# Varying a minibinder against a bacterial HAD family hydrolase

One leucine on a helix of the target, a bacterial HAD family hydrolase, met both ends of the starting minibinder: an early loop hydrogen-bonded to its backbone, and the tail lay against it.

Target sequence: MIEIEIPGRGRLRLAHLVLDVNGTVAVDGVLVDGVAERIETLRERIAVHWVTADTHGRQSALDDQLGIRAVRIEPGREREQKANLVRQMGGETVCYIGNGANDAAALAAAGLGIAVLGTEGVALEALTAADLLAPSICDALDLLLRPARLVATLRR

Starting binder: MSREERIKKLRKLRTLTKEDLKFLTKEVEKIRKELGIIAEDPEFITKEDVENLIKYGIFTPPEELDN

Backbone model:
């Protein structure tokens, strides 16, 4: 669990990290450089999950690479399914990271929502639903690895 | 492209590119300086920064785009 006190915002108690896959942690079926090592360190502190529709069938190799089996969701209603997953995990104890319009409801439902600038950009809805926008996925993960930076970023 | 033209373009967008975010980051820096906001990691755009962008007319909330 990652537990931090943020002046002007209150306490965050993060038990779950949920990661969107395509456009966030992976590009063209390949993990972004630096993601795997950061996830391995984060798993010592927080339960790490990742979520995908797996429309091109390449998620199994990524699962093997991280040693984490992704939550498969059905194509077509991804926004609702992602948000429901966050709520089922406790909502307020979830950090959600994504870049797309179908991440917006999950970002808003999470106790900490982080939008990420991916290679394809970031959806307007994700930016406005999130608590903050990180310039890269590694920058977002680094905030969780170094909670003092997260406090400094979010304090009022 | 003029600042006003860039703002008009942003109002029509659903996805922000890296160049769109470079423009927004510069606008955020101006607003932070005006309001006396000190950001230790200025590369991160917070929800408060987004709210200020809306207040200053630089950014349109998604619900207005859907109306």
């Amino acid at each position: 669990m990652i537990e931090i006190e943020i002046p002007g915002r209150g306490r965050l108690r993060l038990a779950h990290l949920v990661l969107d896959v395509n456009g966030t942690v992976a590009v063209d079926g390949v993990l972004v450089d630096g993601v795997a090592e950061r996830i391995e360190t984060l798993r010592e502190r927080i339960a790490v999950h990742w979520v995908t529709a797996d429309t091109h069938g390449r998620q199994s190799a990524l699962d093997d690479q991280l040693g984490i089996r992704a939550v498969r969701i059905e194509p077509g209603r991804e926004r609702e399914q992602k948000a429901n997953l966050v709520r089922q995990m406790g909502g307020e104890t979830v950090c959600y990271i994504g870049n797309g319009a179908n991440d917006a409801a999950a970002l808003a439902a999470a106790g900490l929502g982080i939008a990420v600038l991916g290679t394809e950009g970031v959806a307007l809805e994700a930016l406005t639903a999130a608590d903050l926008l990180a310039p890269s996925i590694c920058d977002a993960l680094d905030l969780l690895l170094r909670p003092a930076r997260l406090v400094a970023t979010l304090r009022r | 492209m003029s600042r006003e033209e860039r703002i008009k373009k942003l109002r029509k967008l659903r996805t922000l590119t890296k160049e769109d975010l470079k423009f927004l980051t510069k606008e955020v820096e101006k607003i932070r300086k005006e309001l006396g906001i000190i950001a230790e990691d200025p590369e991160f755009i917070t929800k408060e920064d987004v709210e200020n962008l809306i207040k200053y007319g630089i950014f349109t909330p998604p619900e207005e785009l859907d109306n």

All structures and binding changes here were computed, and none was measured. At each step, a script made replacements in the parent sequence, the best design so far. Residues numbered up to 67 belong to the binder, and those above 100, including that leucine, L124, belong to the target.

## Step 1

D41->A + E43->R + E48->D changed three acids. D41 had formed a salt bridge with R149 and E48 with R156, while E43 had grazed L133 and P135. Put simply, the binder was predicted to stick about as before.

A41 lost its bridge, D48 kept one, and R43 rested on T153, so losses and gains may have cancelled. The parent sequence stayed.

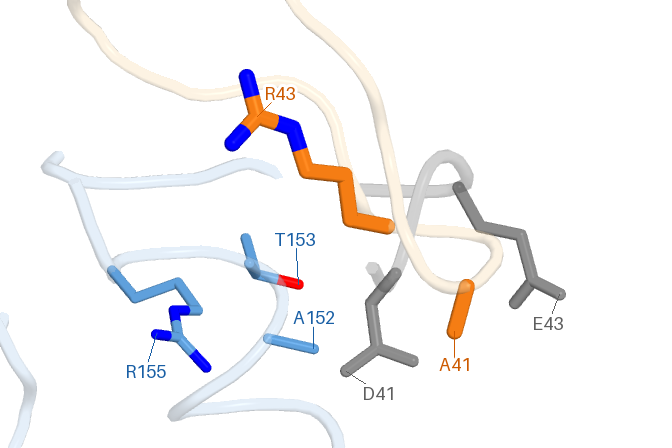
E43->R and D41->A near target A152, T153 and R155, with the old binder overlaid on the new pose (old side chains gray, new orange, target blue). Each close-up shows one of several predicted models, with close polar atoms joined by dashes; the text counts only contacts that most of the models share.

## Step 2

In D41->N + T46->R + V50->F, D41 had paired with R149, T46 had skimmed D131, L132 and T153, and V50 had leaned on L127. Following these replacements, the modelled complex was about equally stable.

N41 hydrogen-bonded to R149 and T153, perhaps offsetting the lost bridge. R46 reached the R155 backbone, and F50 stayed on L127. None was kept.

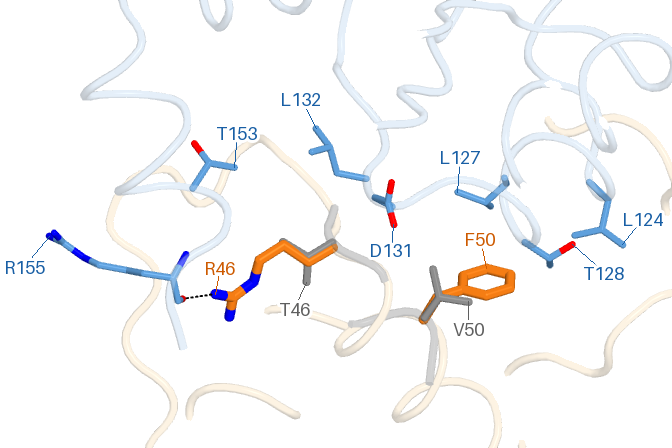
T46->R and V50->F with target L127, D131 and R155.

## Step 3

R14->Y + K47->V replaced residues bonded backbone to backbone with L124 and D131, respectively. The predicted binding verdict: much worsened.

The variant could not be placed reliably on the target, so no contacts explain the loss.

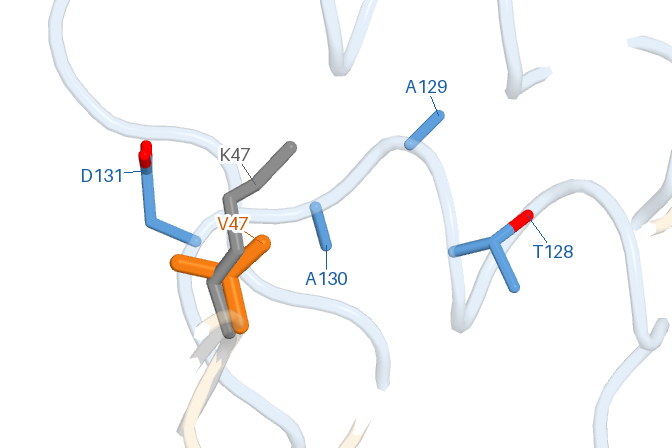
K47->V with target T128 through D131.

## Step 4

Before T15->V + E40->D + E48->R, T15 had brushed the stretch around V122, E40 had met A152 and R155, and E48 had paired with R156. Against the target, the variant was predicted to perform on par with the parent sequence, which stayed.

V15 remained peripheral, and D40 preserved the salt bridge to R155. R48 put a positive charge beside R156, suggesting that the original pairing mattered little.

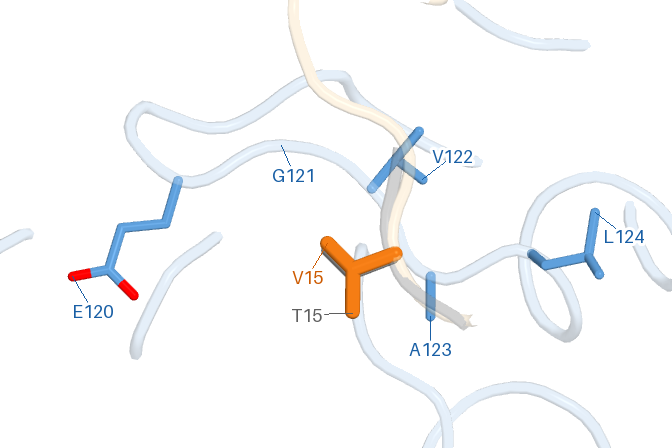
T15->V beside target E120 through L124.

## Step 5

E48->A + T60->F replaced the partner of R156 and a threonine at the fringe of L124. In short, the binder was expected to hold about as tightly as before.

A48 had no lasting contact and F60 stayed marginal, again suggesting a dispensable bridge to R156. Neither was carried forward.

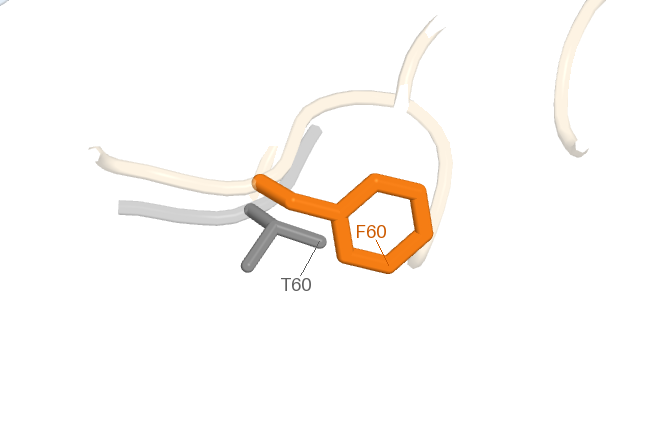
T60->F, with no target residue near enough to draw.

## Step 6

For L13->H + E40->D + I45->K, L13 had grazed L124, E40 had bridged to R155, and I45 had held L133 through packing and a backbone hydrogen bond. Afterward, the computed complex was less stable.

Those contacts survived, although L65 left L124. Since D40 had been tolerated in step 4, a plausible culprit was the charged lysine against nonpolar L133.

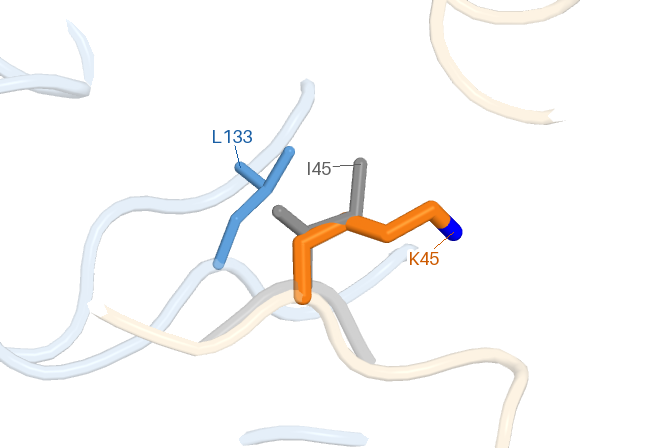
I45->K beside target L133.

## Step 7

K18->L + D41->W + F44->R altered the contacts with L117 and R149, along with a ring nestled among L132, A134, P135, D139, L143 and T153. The verdict on computed binding: far worse.

L18 stayed on L117, and W41 lay on R149 and A152. R44 gained a salt bridge to D139 but lost L132, A134 and P135 and sat near positive R149. Charge probably suited this largely nonpolar pocket poorly.

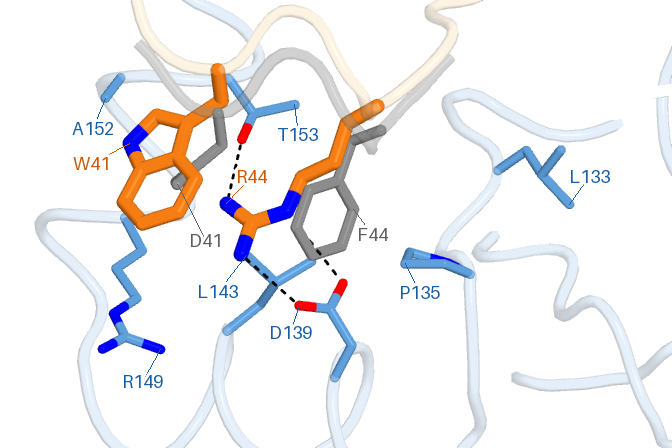
F44->R and D41->W among target D139, L143, R149 and T153.

## Step 8

Before T15->N + F44->V + V50->M, T15 had skirted the stretch around V122, F44 had filled its pocket, and V50 had touched L127. This variant was predicted to perform far worse than the parent sequence.

N15 bonded to the E120 and A123 backbones, and M50 retained L127. V44 reached only L132 and T153, suggesting that the pocket needed bulk as well as nonpolar character.

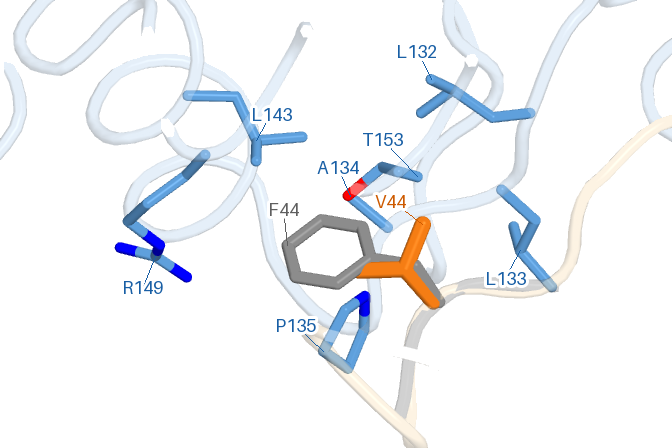
F44->V with target L132, P135, L143 and T153.

## Step 9

L13->Y + R14->L + P62->N centred on L124: L13 had brushed it, R14 had bonded to its backbone, and P62 had rested on it, E125 and T128. Put simply, the modelled binder stuck less tightly.

L14 kept the backbone bond, but Y13 made no steady contact and N62 only skimmed L124. Losing the rigid proline may have loosened the tail.

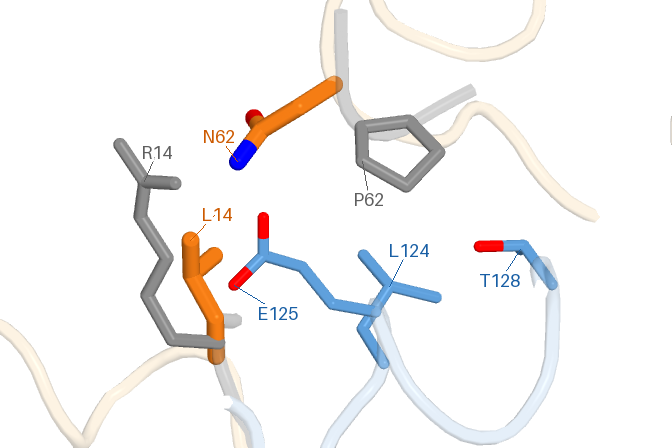
P62->N and R14->L near target L124, E125 and T128.

## Step 10

In L21->V + K47->R, L21 had touched L117, V122 and L133, while K47 had lain against D131 and bonded to its backbone. Following the pair, the predicted complex was more stable, and this became the parent sequence.

V21 gave up V122, which L16 now packed against. R47 added a salt bridge to D131 and hydrogen bonds to the T128, A129 and A130 backbones. Arginine's many donors may have helped, but neither replacement was tested alone.

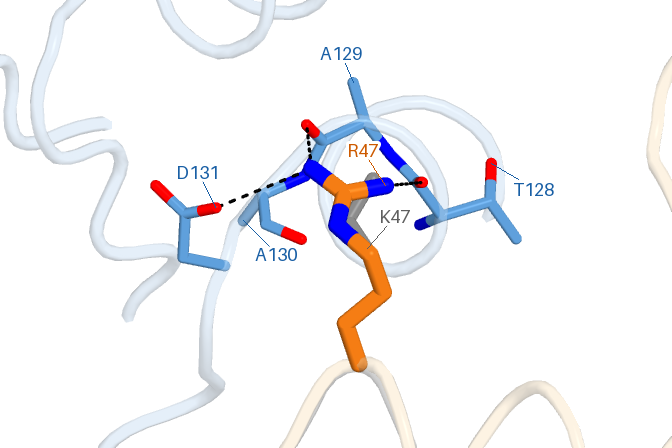
K47->R beside target T128 through D131.

## Step 11

D41->Y + P62->Q replaced the partner of R149 and the proline on L124, E125 and T128. The predicted binding verdict: steady, with the parent sequence retained.

Y41 lay against R149 and A152, while Q62 scarcely reached L124. Either the new packing compensated, or the proline mattered less than step 9 implied.

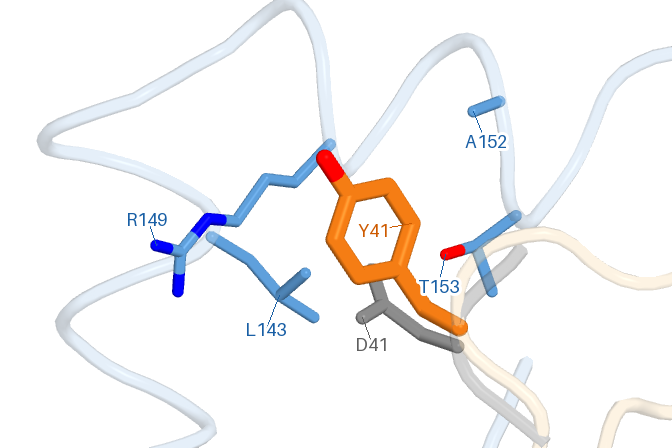
D41->Y near target R149 and A152.

## Step 12

Before D41->N + R47->K + F59->I, D41 had paired with R149, R47 had engaged T128 through D131, and F59 had covered L124, L127 and T128. The variant was predicted to perform far better than the parent sequence, and succeeded it.

N41 hydrogen-bonded to T153 and the R149 backbone, while E43 took up a salt bridge with R149 and touched P135. V50 gained T128. Yet K47 lost the bridge to D131, and I59 only grazed L124. A resettled interface may explain the gain, but no replacement earned sole credit; N41 had also appeared in the neutral step 2.

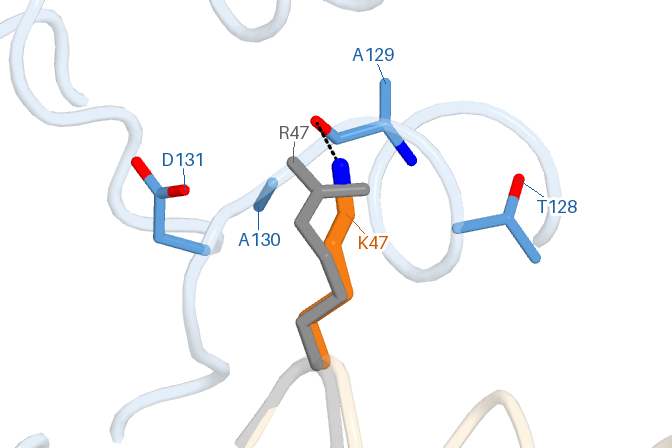
R47->K beside target T128 through D131.

## Step 13

L16->A + T17->V + F44->A changed a leucine on V122 and L124, a threonine grazing L117 and G121, and the pocket's ring. Simply put, the binder was expected to stick far less tightly.

No dependable arrangement emerged. An emptied pocket would fit steps 7 and 8, though the other replacements could have contributed.

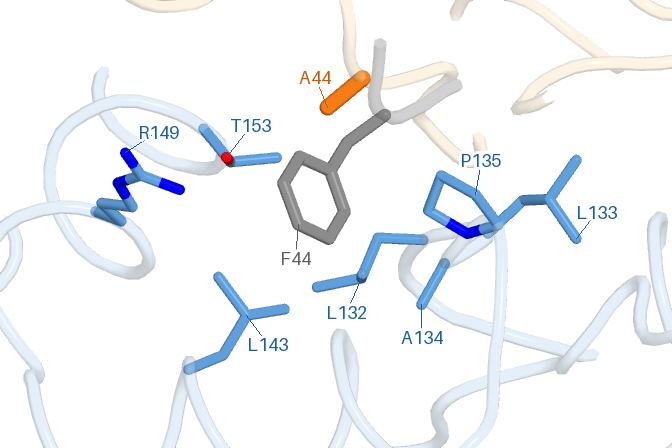
F44->A with target L132, P135, L143 and T153.

## Step 14

With L16->F + K18->E, the old leucine had held V122 and L124, and the lysine L117 and T119. Afterward, the modelled complex was about as stable, and the parent sequence stayed.

F16 kept the backbone bond to V122 and lay on L124 and L127, while E18 still touched L117. These contacts apparently tolerated a larger side chain and a reversed charge.

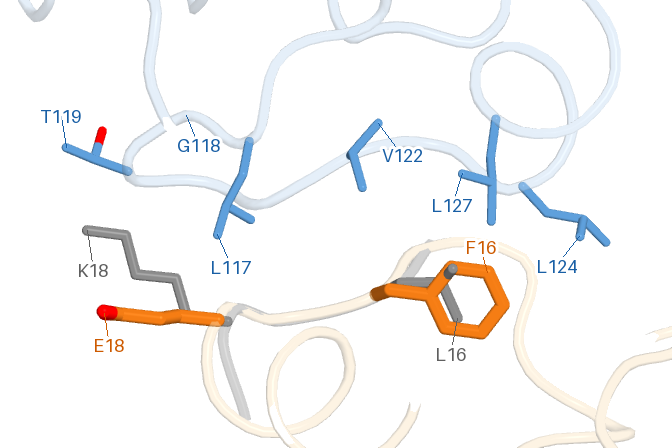
L16->F and K18->E near target L117, V122, L124 and L127.

## Step 15

R14->A + I45->T + P62->A shrank the backbone partners of L124 and L133 and the proline on L124, E125 and T128. The computed binding verdict: sharply worsened.

Both backbone bonds persisted, but A62 lost T128 and F44 lost L132. As in step 6, a more polar residue against L133 may have hurt, though these modest shifts hardly explain so large a drop.

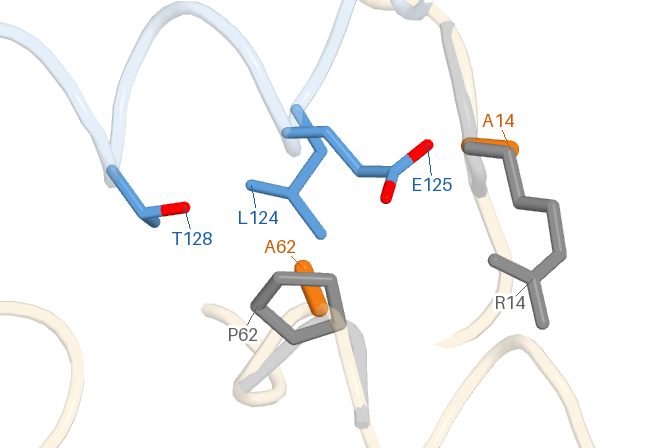
P62->A and R14->A near target L124, E125 and T128.

## Step 16

R14->F + I45->W + V50->L replaced the same backbone partners and a valine on L127 and T128. Against the target, the variant was predicted to perform far worse than the parent sequence.

Its placement was too uncertain for contacts to be read. Crowding by tryptophan was one possibility.

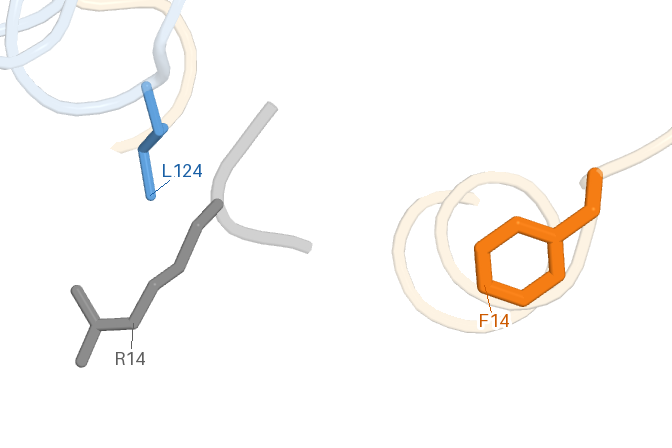
R14->F near target L124, with the variant overlaid on the earlier design's pose.

## What this target wants

The design from step 12 ranked highest, with predicted binding far better than the start. It carried L21->V + D41->N + F59->I.

Final binder: MSREERIKKLRKLRTLTKEDVKFLTKEVEKIRKELGIIAENPEFITKEDVENLIKYGIITPPEELDN

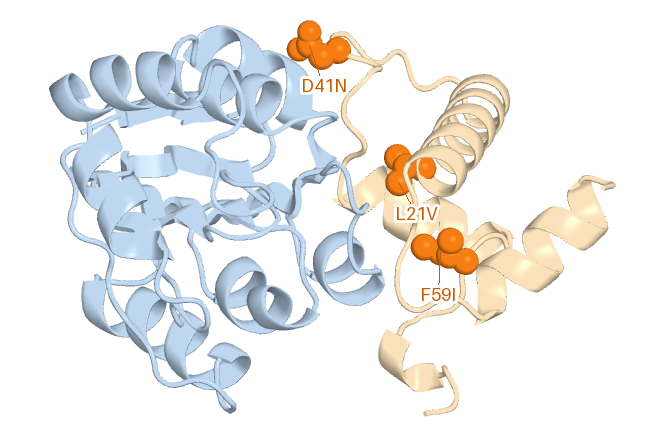
The final complex, with the target pale blue, the binder pale orange and side chains differing from the start as orange spheres.

The predictions favored a bulky nonpolar ring, F44, in the pocket around target L132 and L143, with I45 against L133. Backbone hydrogen bonds from binder positions 14, 16, 45 and 47 framed the interface, and L16, V50 and P62 supplied nonpolar packing. Near target R149, the preferred design combined neutral, hydrogen-bonding N41 with acidic E43. Position 47 was lysine or arginine in every parent sequence, whereas charge at 18 and 48 seemed negotiable.

The predictions argued against small or charged residues at 44, and against polar or very large ones at 45. Every variant replacing R14 also fell behind. Because replacements always came in groups, each of these preferences remains an inference.